# Fitting a nanobody to a Gilliamella DUF1456 protein

The target, a DUF1456 family protein from an unclassified Gilliamella, presents a mixed surface: helical leucines, a valine and a tyrosine lie among charged side chains, with more polar loops alongside. A binder has to cover the greasy parts without burying a charge or hydrogen-bonding group that has no partner. All structures and binding effects here come from computation, not experiment.

Target sequence, possibly one domain of the protein: MLFIMQANKIFNNLLHLAGLVETLDVVVELMKKSGYEVSISQIRDWRRSKNSKNYRAVPDYALEVLFNYLFDLKKSNVKNVL

Starting nanobody: QVQLVETGGGLVQAGGSLRLSCVASGGTEGIAEMGWFRQAPGKERDFVAGILLVVDLPYYQDSVKGRFTISRDNAKNTVYLQMNSLKPEDTAVYYCKAKYDPFSRVPGPRDVWGRGTLVTVSS

Backbone model:
């Protein structure tokens, strides 16, 4: 069975899984490293539900950046040495 | 669970430099971030600098940008804080922090702190 989630819900879940929900300034730096200039305000807007009055859909690149970071974390967990 | 030991603190004149070291030992597998925080007497512990290890991404509090540099040596399990152009306002106990990634299977807290090292910057 295929379940389709709203993109902003997916973005918020990726923030939680990456451990970044409490440090959105780090998210800004991750986006910048990937070539995207974003603000904390934009990131907060991407967490709004679709039913919000001023809803703004998260762009695909923001999902990709967070997903790739999660993938890197998972991959490095086997060999993550300081 | 990882153990963190900071060294390199001391007394230095304003305008001088210090290099702090944080040696990690024990359960270092699965650490996603390392960072430095500082606490002046009677104040809250404030963020100074951090590094996302898997993507080698340093980031800094605005007040230290251009003066402080965080770096690491994976072979030595060590994170450094190079502090240049020091000011009396930088006087604090400096703490190293490690944060485990959400995929880590470690017992106990995901945020681990060192015991701190005192930096005193005189006028």
């Amino acid at each position: 069975m295929l379940f389709i989630m709203q993109a902003n819900k997916i973005f918020n879940n990726l923030l939680h899984l990456a451990g970044l929900v409490e440090t959105l300034d780090v998210v800004v730096e991750l986006m910048k490293k990937s070539g995207y200039e974003v603000s904390i305000s934009q990131i907060r807007d991407w967490r709004r539900s679709k039913n919000s009055k001023n809803y703004r859909a998260v762009p695909d690149y923001a999902l990709e950046v967070l997903f790739n970071y999660l993938f890197d974390l998972k991959k490095s967990n086997v060999k993550n040495v300081l | 669970q990882v153990q963190l030991v900071e060294t390199g603190g001391g007394l230095v004149q304003a305008g001088g430099s210090l290099r702090l070291s944080c040696v990690a030992s024990g359960g270092t597998e699965g650490i996603a971030e390392m960072g430095w925080f500082r606490q002046a007497p009677g104040k809250e512990r404030d963020f100074v600098a951090g590094i996302l290890l898997v993507v080698d991404l340093p980031y800094y509090q605005d007040s230290v940008k251009g003066r402080f540099t965080i770096s690491r040596d994976n072979a030595k399990n060590t994170v450094y804080l190079q502090m240049n152009s020091l000011k009396p306002e930088d006087t604090a106990v400096y703490y190293c922090k490690a944060k485990y990634d959400p995929f880590s299977r470690v017992p106990g807290p995901r945020d681990v702190w060192g015991r701190g090292t005192l930096v005193t910057v005189s006028s």

Numbering runs sequentially along each chain, not by an antibody scheme. At the start, the nanobody's CDR2 covers the target's Val26, Leu30 and Tyr69, while CDR3 reaches its Leu17, Ala18, Leu73 and Lys74. Every substitution is in the nanobody.

## 1. E29F/L52F

E29F/L52F is predicted to diminish binding. In the starting design, Glu29 of CDR1 only grazes the target, whereas Leu52 of CDR2 nestles against the target's Val26, Leu30 and Tyr69. A rigid ring may fit poorly there, but the variant has no reliable placement to check this against.

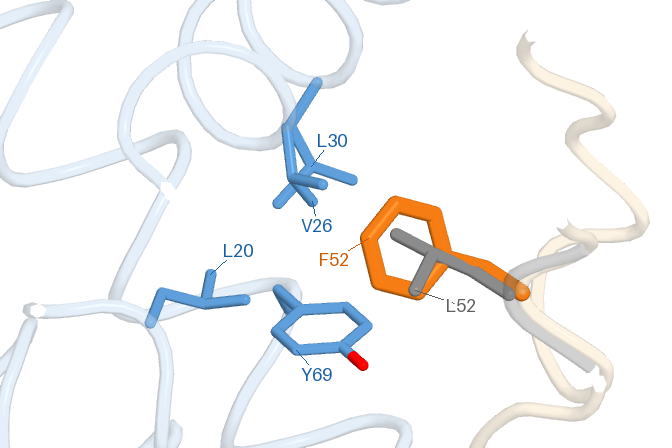
L52F beside the target's Leu20, Val26, Leu30 and Tyr69, with the old side chain gray, the new one orange and target residues blue. These views use one predicted model apiece and draw its polar contacts as dashes; a bond that most other predictions lack is treated as absent in the text.

## 2. G30R/I31F

G30R/I31F comes out ahead in the prediction and becomes the current lead. Gly30 in CDR1 hardly reached the target; arginine hydrogen-bonds to the target's Ser76 and lies along Asn80. Phe31 makes no consistent contact, where isoleucine brushed the target's Leu82. Arginine's reach into this polar loop is a plausible explanation, though the effects are not separated.

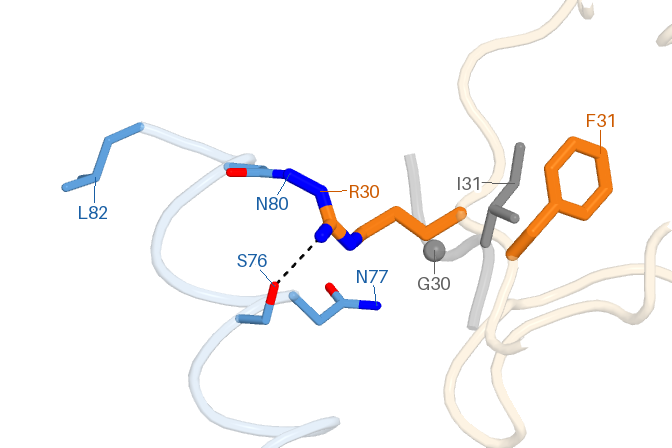
G30R and I31F with the target's Ser76, Asn77, Asn80 and Leu82.

## 3. L52Q/Y59F

With L52Q/Y59F, predicted affinity is far lower, and the docking becomes uncertain. Both CDR2 residues touched the target's Val26, and Leu52 also met Tyr69. Glutamine brings a polar amide to that greasy patch, while phenylalanine removes a hydroxyl; either could matter.

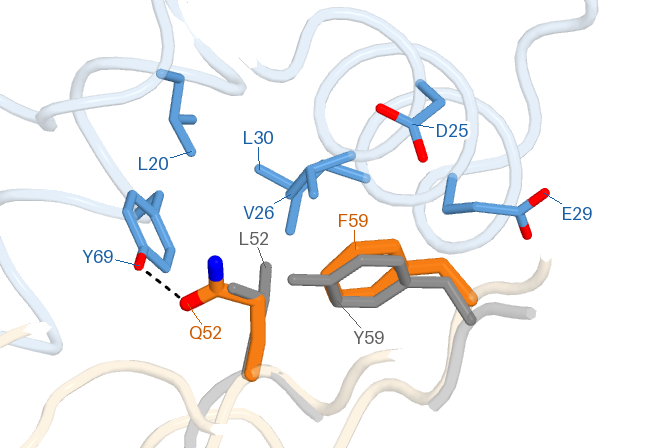
L52Q and Y59F near the target's Leu20, Val26, Leu30 and Tyr69.

## 4. V54Y/D101Y

V54Y/D101Y falls far behind in the prediction. Tyr54 in CDR2 gives up valine's contact with the target's Tyr69. Tyr101 in CDR3 touches more than aspartate did, including the target's Leu17 backbone and Lys74. But the nanobody shifts, and its Arg30 and Lys99 lose hydrogen bonds, suggesting that the rings fit only by disturbing the rest.

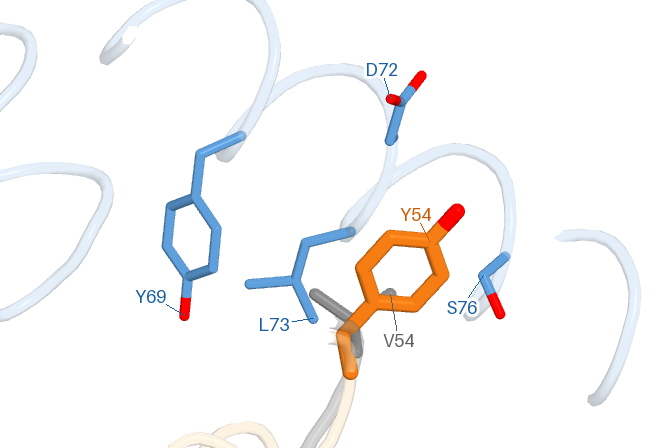
V54Y with the target's Tyr69, Asp72, Leu73 and Ser76.

## 5. L57D/F103M

L57D/F103M is predicted to diminish binding sharply, leaving no dependable model of the complex. Leu57 of CDR2 lay against the target's Glu29, Leu30 and Lys33, where aspartate would trade hydrophobic cover for a charge near a glutamate. Methionine, meanwhile, replaces the CDR3 ring that covered the target's Leu70, Leu73 and Lys74.

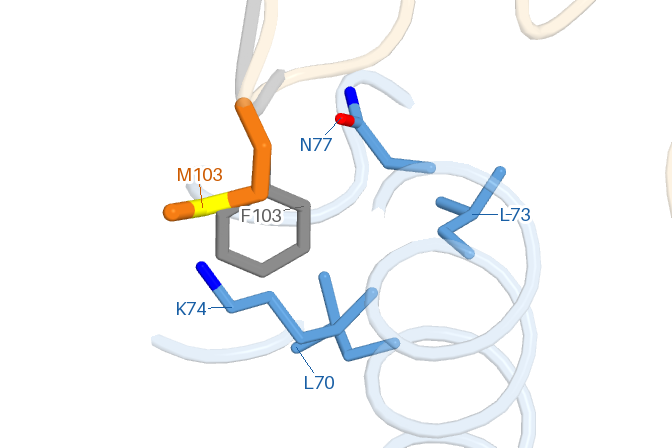
F103M, laid onto the earlier design's pose, with the target's Leu70, Leu73, Lys74 and Asn77.

## 6. V54I/D101Y

Predicted affinity is much lower for V54I/D101Y, whose position on the target is unresolved. Isoleucine adds just one carbon against the target's Tyr69, Asp72 and Leu73. Tyr101 is common to this candidate and candidate 4, making it a suspect, although position 54 may also be tight.

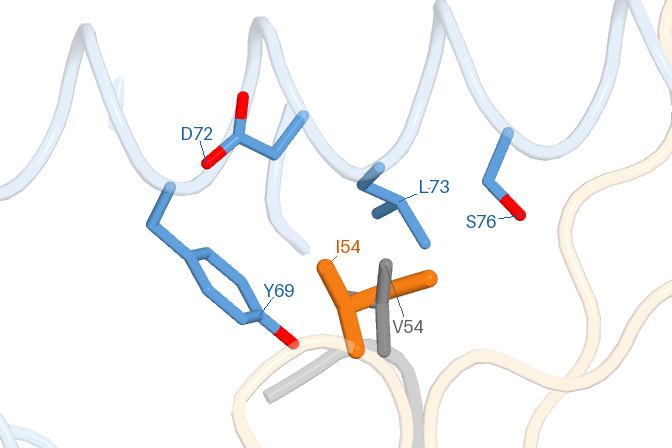
V54I beside the target's Tyr69, Asp72, Leu73 and Ser76.

## 7. V54Y/Y59L

V54Y/Y59L also lands far behind in the prediction, without a trustworthy docking. This time the nanobody keeps Asp101, so Tyr101 cannot explain every setback involving position 54. Crowding near the target's Tyr69 is possible, as is the loss of the ring over its Val26.

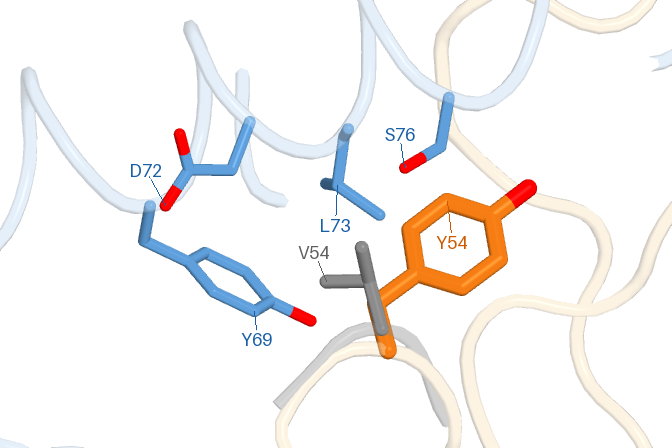
V54Y near the target's Tyr69, Asp72, Leu73 and Ser76.

## 8. R30G/Y59W

R30G/Y59W is predicted to boost binding and becomes the current lead. Glycine surrenders the hydrogen bond to the target's Ser76, so that bond is evidently dispensable. Trp59 keeps tyrosine's contact with the target's Val26, and the nanobody's Phe103 and Ser104 now engage the target's Asn77. The broader indole may cover Val26 better, but the contacts do not settle the cause.

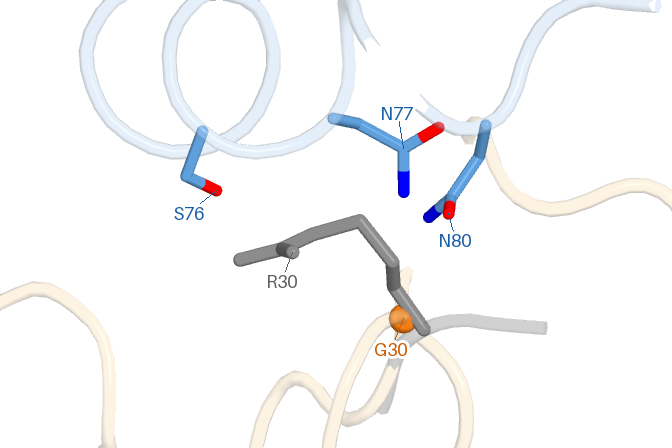
R30G with the target's Ser76, Asn77 and Asn80.

## 9. V54R/L57R

For V54R/L57R, predicted affinity drops steeply, and no convincing complex emerges. The target's Asp72 and Glu29 might look like partners for arginine. However, the original valine and leucine also cover its Tyr69, Leu73 and Leu30, which probably take poorly to long, charged neighbours.

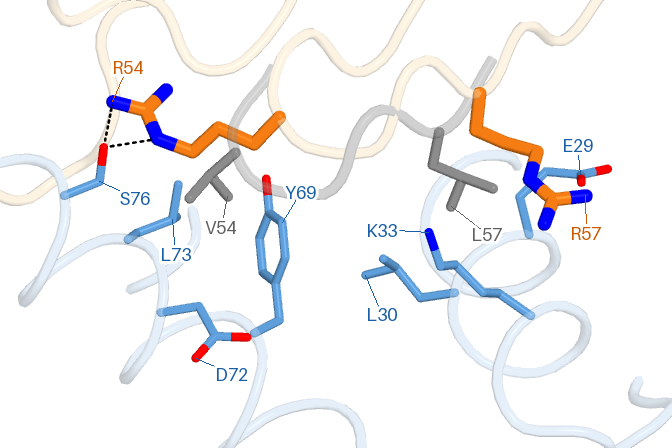
V54R and L57R among the target's Glu29, Leu30, Lys33, Tyr69, Asp72 and Leu73.

## 10. F103V/S104R

F103V/S104R comes out behind in the prediction. The smaller Val103 touches the target's Leu17 and Lys74 but lets go of Leu70, Leu73 and Asn77. Arg104 only skims the target's Asn77, to which serine was hydrogen-bonded. CDR3 appears to lose both hydrophobic cover and a polar anchor.

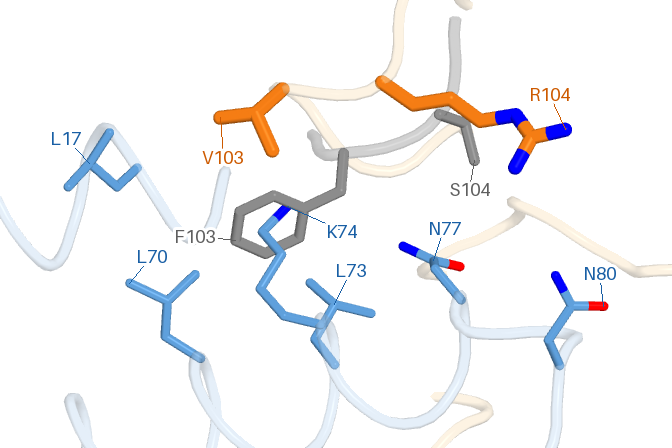
F103V and S104R with the target's Leu17, Leu70, Leu73, Lys74 and Asn77.

## 11. P58I/D101Q

Predicted affinity is lower with P58I/D101Q. Gln101 stays against the target's Leu73 but lacks aspartate's hydrogen bond to Asn77, and the nanobody's Phe103 and Ser104 release that asparagine too. Position 58 makes little contact either way, though removing its proline could loosen CDR2.

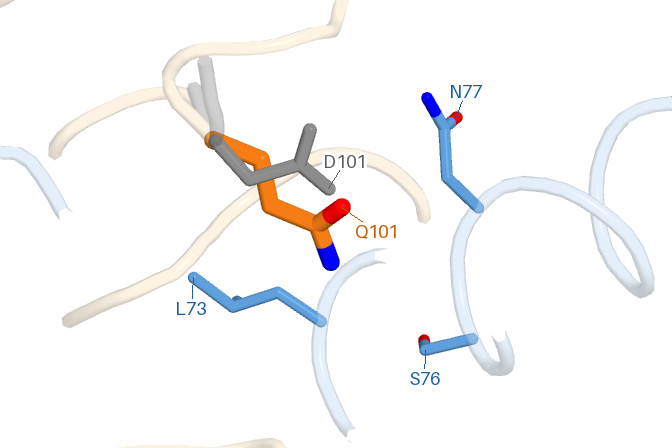
D101Q near the target's Leu73, Ser76 and Asn77.

## 12. E33Q/D101E

E33Q/D101E comes out ahead in the prediction and takes over as the current lead. Glu33 in CDR1 only brushed the target; glutamine can donate a hydrogen bond, and does so to the target's Gly19 backbone. The longer Glu101 swaps a hydrogen bond to the target's Asn77 for a salt bridge with Lys74. The nanobody's Lys99 moves from Gly19 to pair with the target's Glu22. Better polar matching may outweigh Phe103's lost leucine contacts.

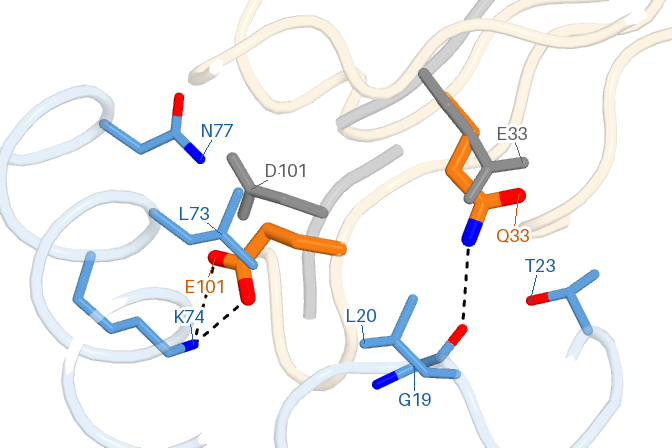
D101E and E33Q with the target's Gly19, Leu20, Thr23, Leu73, Lys74 and Asn77.

## 13. G30R/E101D

G30R/E101D leaves predicted affinity about the same, so the current lead stays. Arg30 regains its hydrogen bond to the target's Ser76, while the shorter Asp101 loses the salt bridge to Lys74. The nanobody's Phe103 returns to the target's Leu70 and Leu73. Gains and losses may simply cancel.

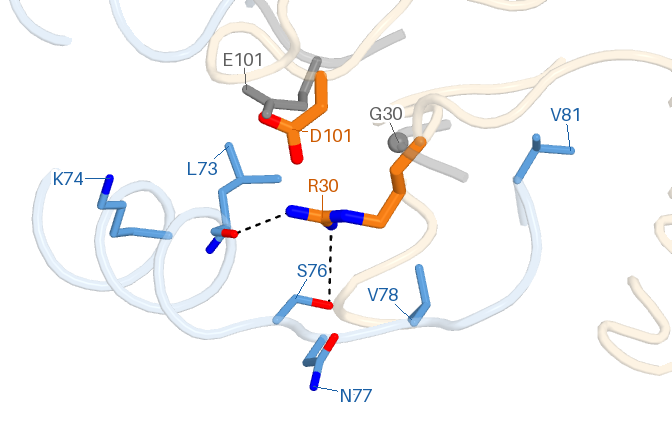
G30R and E101D near the target's Leu73, Lys74, Ser76 and Asn77.

## 14. W59Y/P102F

W59Y/P102F is predicted to diminish binding greatly. In the current lead, Trp59 spans the target's Thr23, Asp25 and Val26 and hydrogen-bonds to Asp25; tyrosine retains only Val26. Phe102 touches the target's Leu17 but loses proline's contacts with Ala18, Gly19 and Lys74. The Gln33 hydrogen bond and Lys99 salt bridge also disappear, perhaps because CDR3 changes shape.

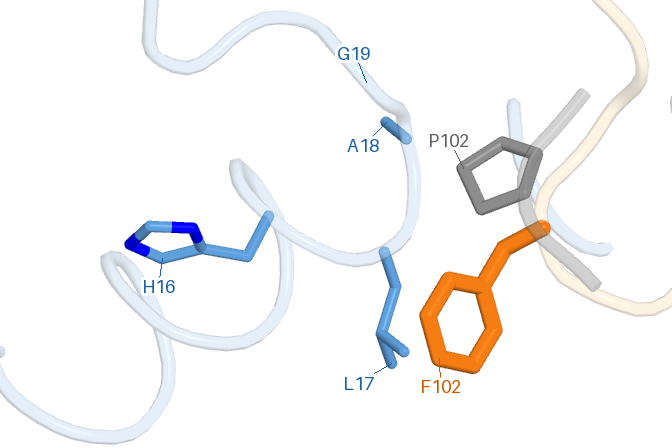
P102F beside the target's His16, Leu17, Ala18 and Gly19.

## 15. A32V/V54P

A32V/V54P finishes behind in the prediction. Val32 in CDR1 meets the target's Leu73 more fully than alanine did, but Pro54 leaves Tyr69 and Asp72, touching Leu73 and Ser76. The lost cover, or proline's backbone constraint, may cost more than the new contacts return.

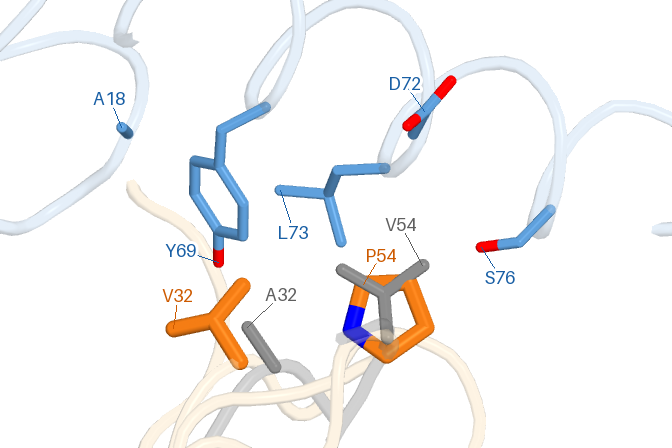
V54P and A32V with the target's Ala18, Tyr69, Asp72, Leu73 and Ser76.

## 16. G30R/M34V

Predicted affinity is higher with G30R/M34V, which becomes the current lead. Where glycine hardly made contact, Arg30 hydrogen-bonds to the target's Ser76 side chain and the Leu73 and Ser76 backbone. Val34 only grazes the target's Leu82, which methionine did not steadily reach. The nanobody's Phe31 now pairs backbones with the target's Val81, and its Ala24 meets Leu82. Together, the substitutions seem to secure the target's tail.

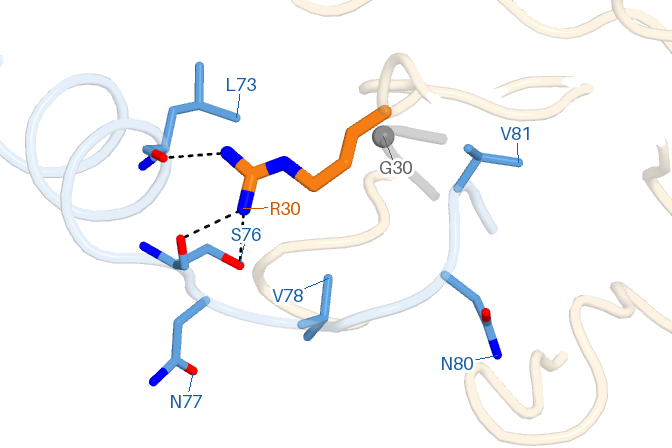
G30R with the target's Leu73, Ser76, Asn77, Val78, Asn80 and Val81.

## 17. T28Q/V55L

T28Q/V55L is predicted to diminish binding. Position 28 in CDR1 remains marginal, near the target's Val81. Leu55 in CDR2 keeps the target's Tyr69 but exchanges Asp72 for Lys33. The nanobody's framework Asn74 also releases the target's Val78 and Asn80, a remote loss that the local contacts do not explain.

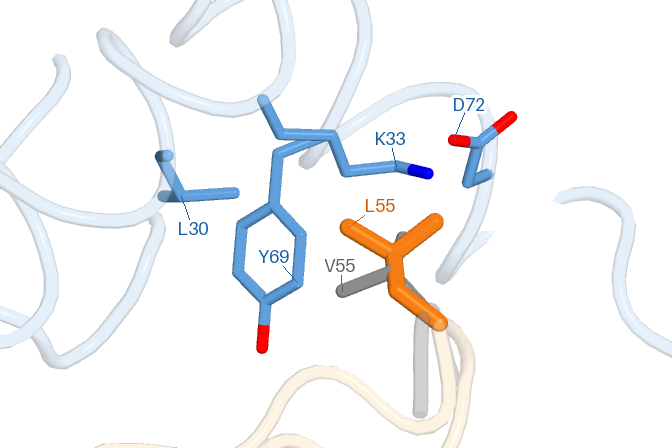
V55L beside the target's Leu30, Lys33, Tyr69 and Asp72.

## 18. L53E/V55T

L53E/V55T ends up far behind in the prediction, with no settled placement. Leu53 touched the target's Leu82, and Val55 its Tyr69 and Asp72. Both CDR2 positions become more polar, and glutamate could also be repelled by the carboxylate at the end of the target chain.

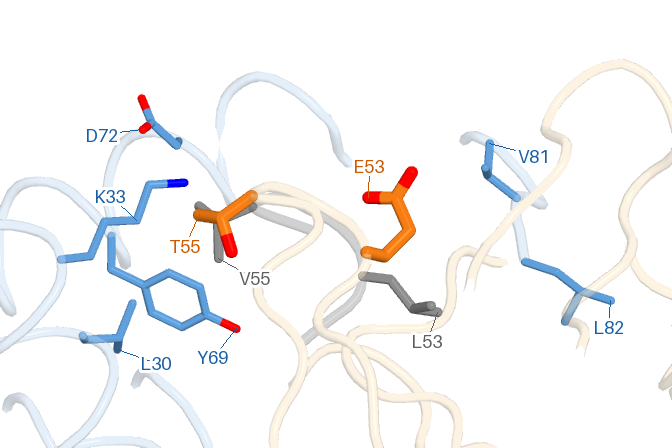
V55T and L53E with the target's Tyr69, Asp72, Val81 and Leu82.

## What the target wants

Candidate 16 is the best overall, with a confidently modelled interface and predicted affinity far above the start. It carries G30R/I31F/E33Q/M34V/Y59W/D101E.

Final sequence: QVQLVETGGGLVQAGGSLRLSCVASGGTERFAQVGWFRQAPGKERDFVAGILLVVDLPWYQDSVKGRFTISRDNAKNTVYLQMNSLKPEDTAVYYCKAKYEPFSRVPGPRDVWGRGTLVTVSS

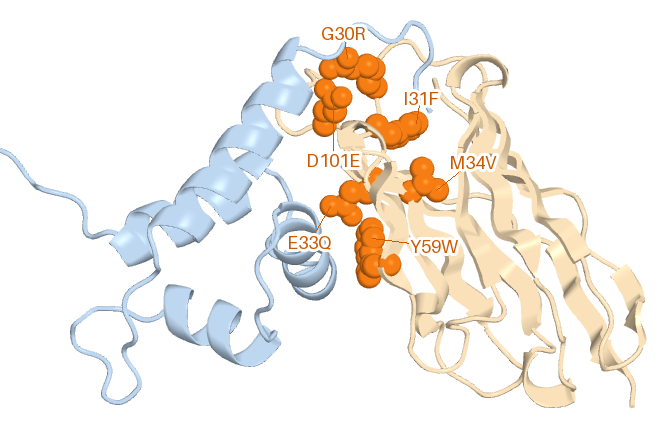
The final complex, with the target pale blue, the nanobody pale orange and side chains that differ from the start as orange spheres.

Because substitutions came in pairs, individual preferences remain inferences. The predictions favor an aliphatic CDR2: Leu52, Val54, Val55 and Leu57 over the target's Val26, Leu30, Tyr69 and Leu73, with Leu53 against its Leu82. Beside them, the broad Trp59 covers the target's Val26 and hydrogen-bonds to Asp25. In CDR3, they favor compact Pro102 at the target's Leu17 and Ala18, and aromatic Phe103 at its Leu70 and Lys74.

Around this core, the favored design has Gln33 bonding to the target's Gly19 and Thr23, Lys99 pairing with its Glu22, and Arg30 reaching its Ser76, although arginine is not required for every gain. Phe31 and the framework hold the target's tail. Position 101 appears to suit an acid, though the Lys74 salt bridge is absent from the final model.

The predictions argue against adding bulk, polarity or charge at the aliphatic CDR2 positions, placing large rings at 101 or 102, and giving up the ring at 103.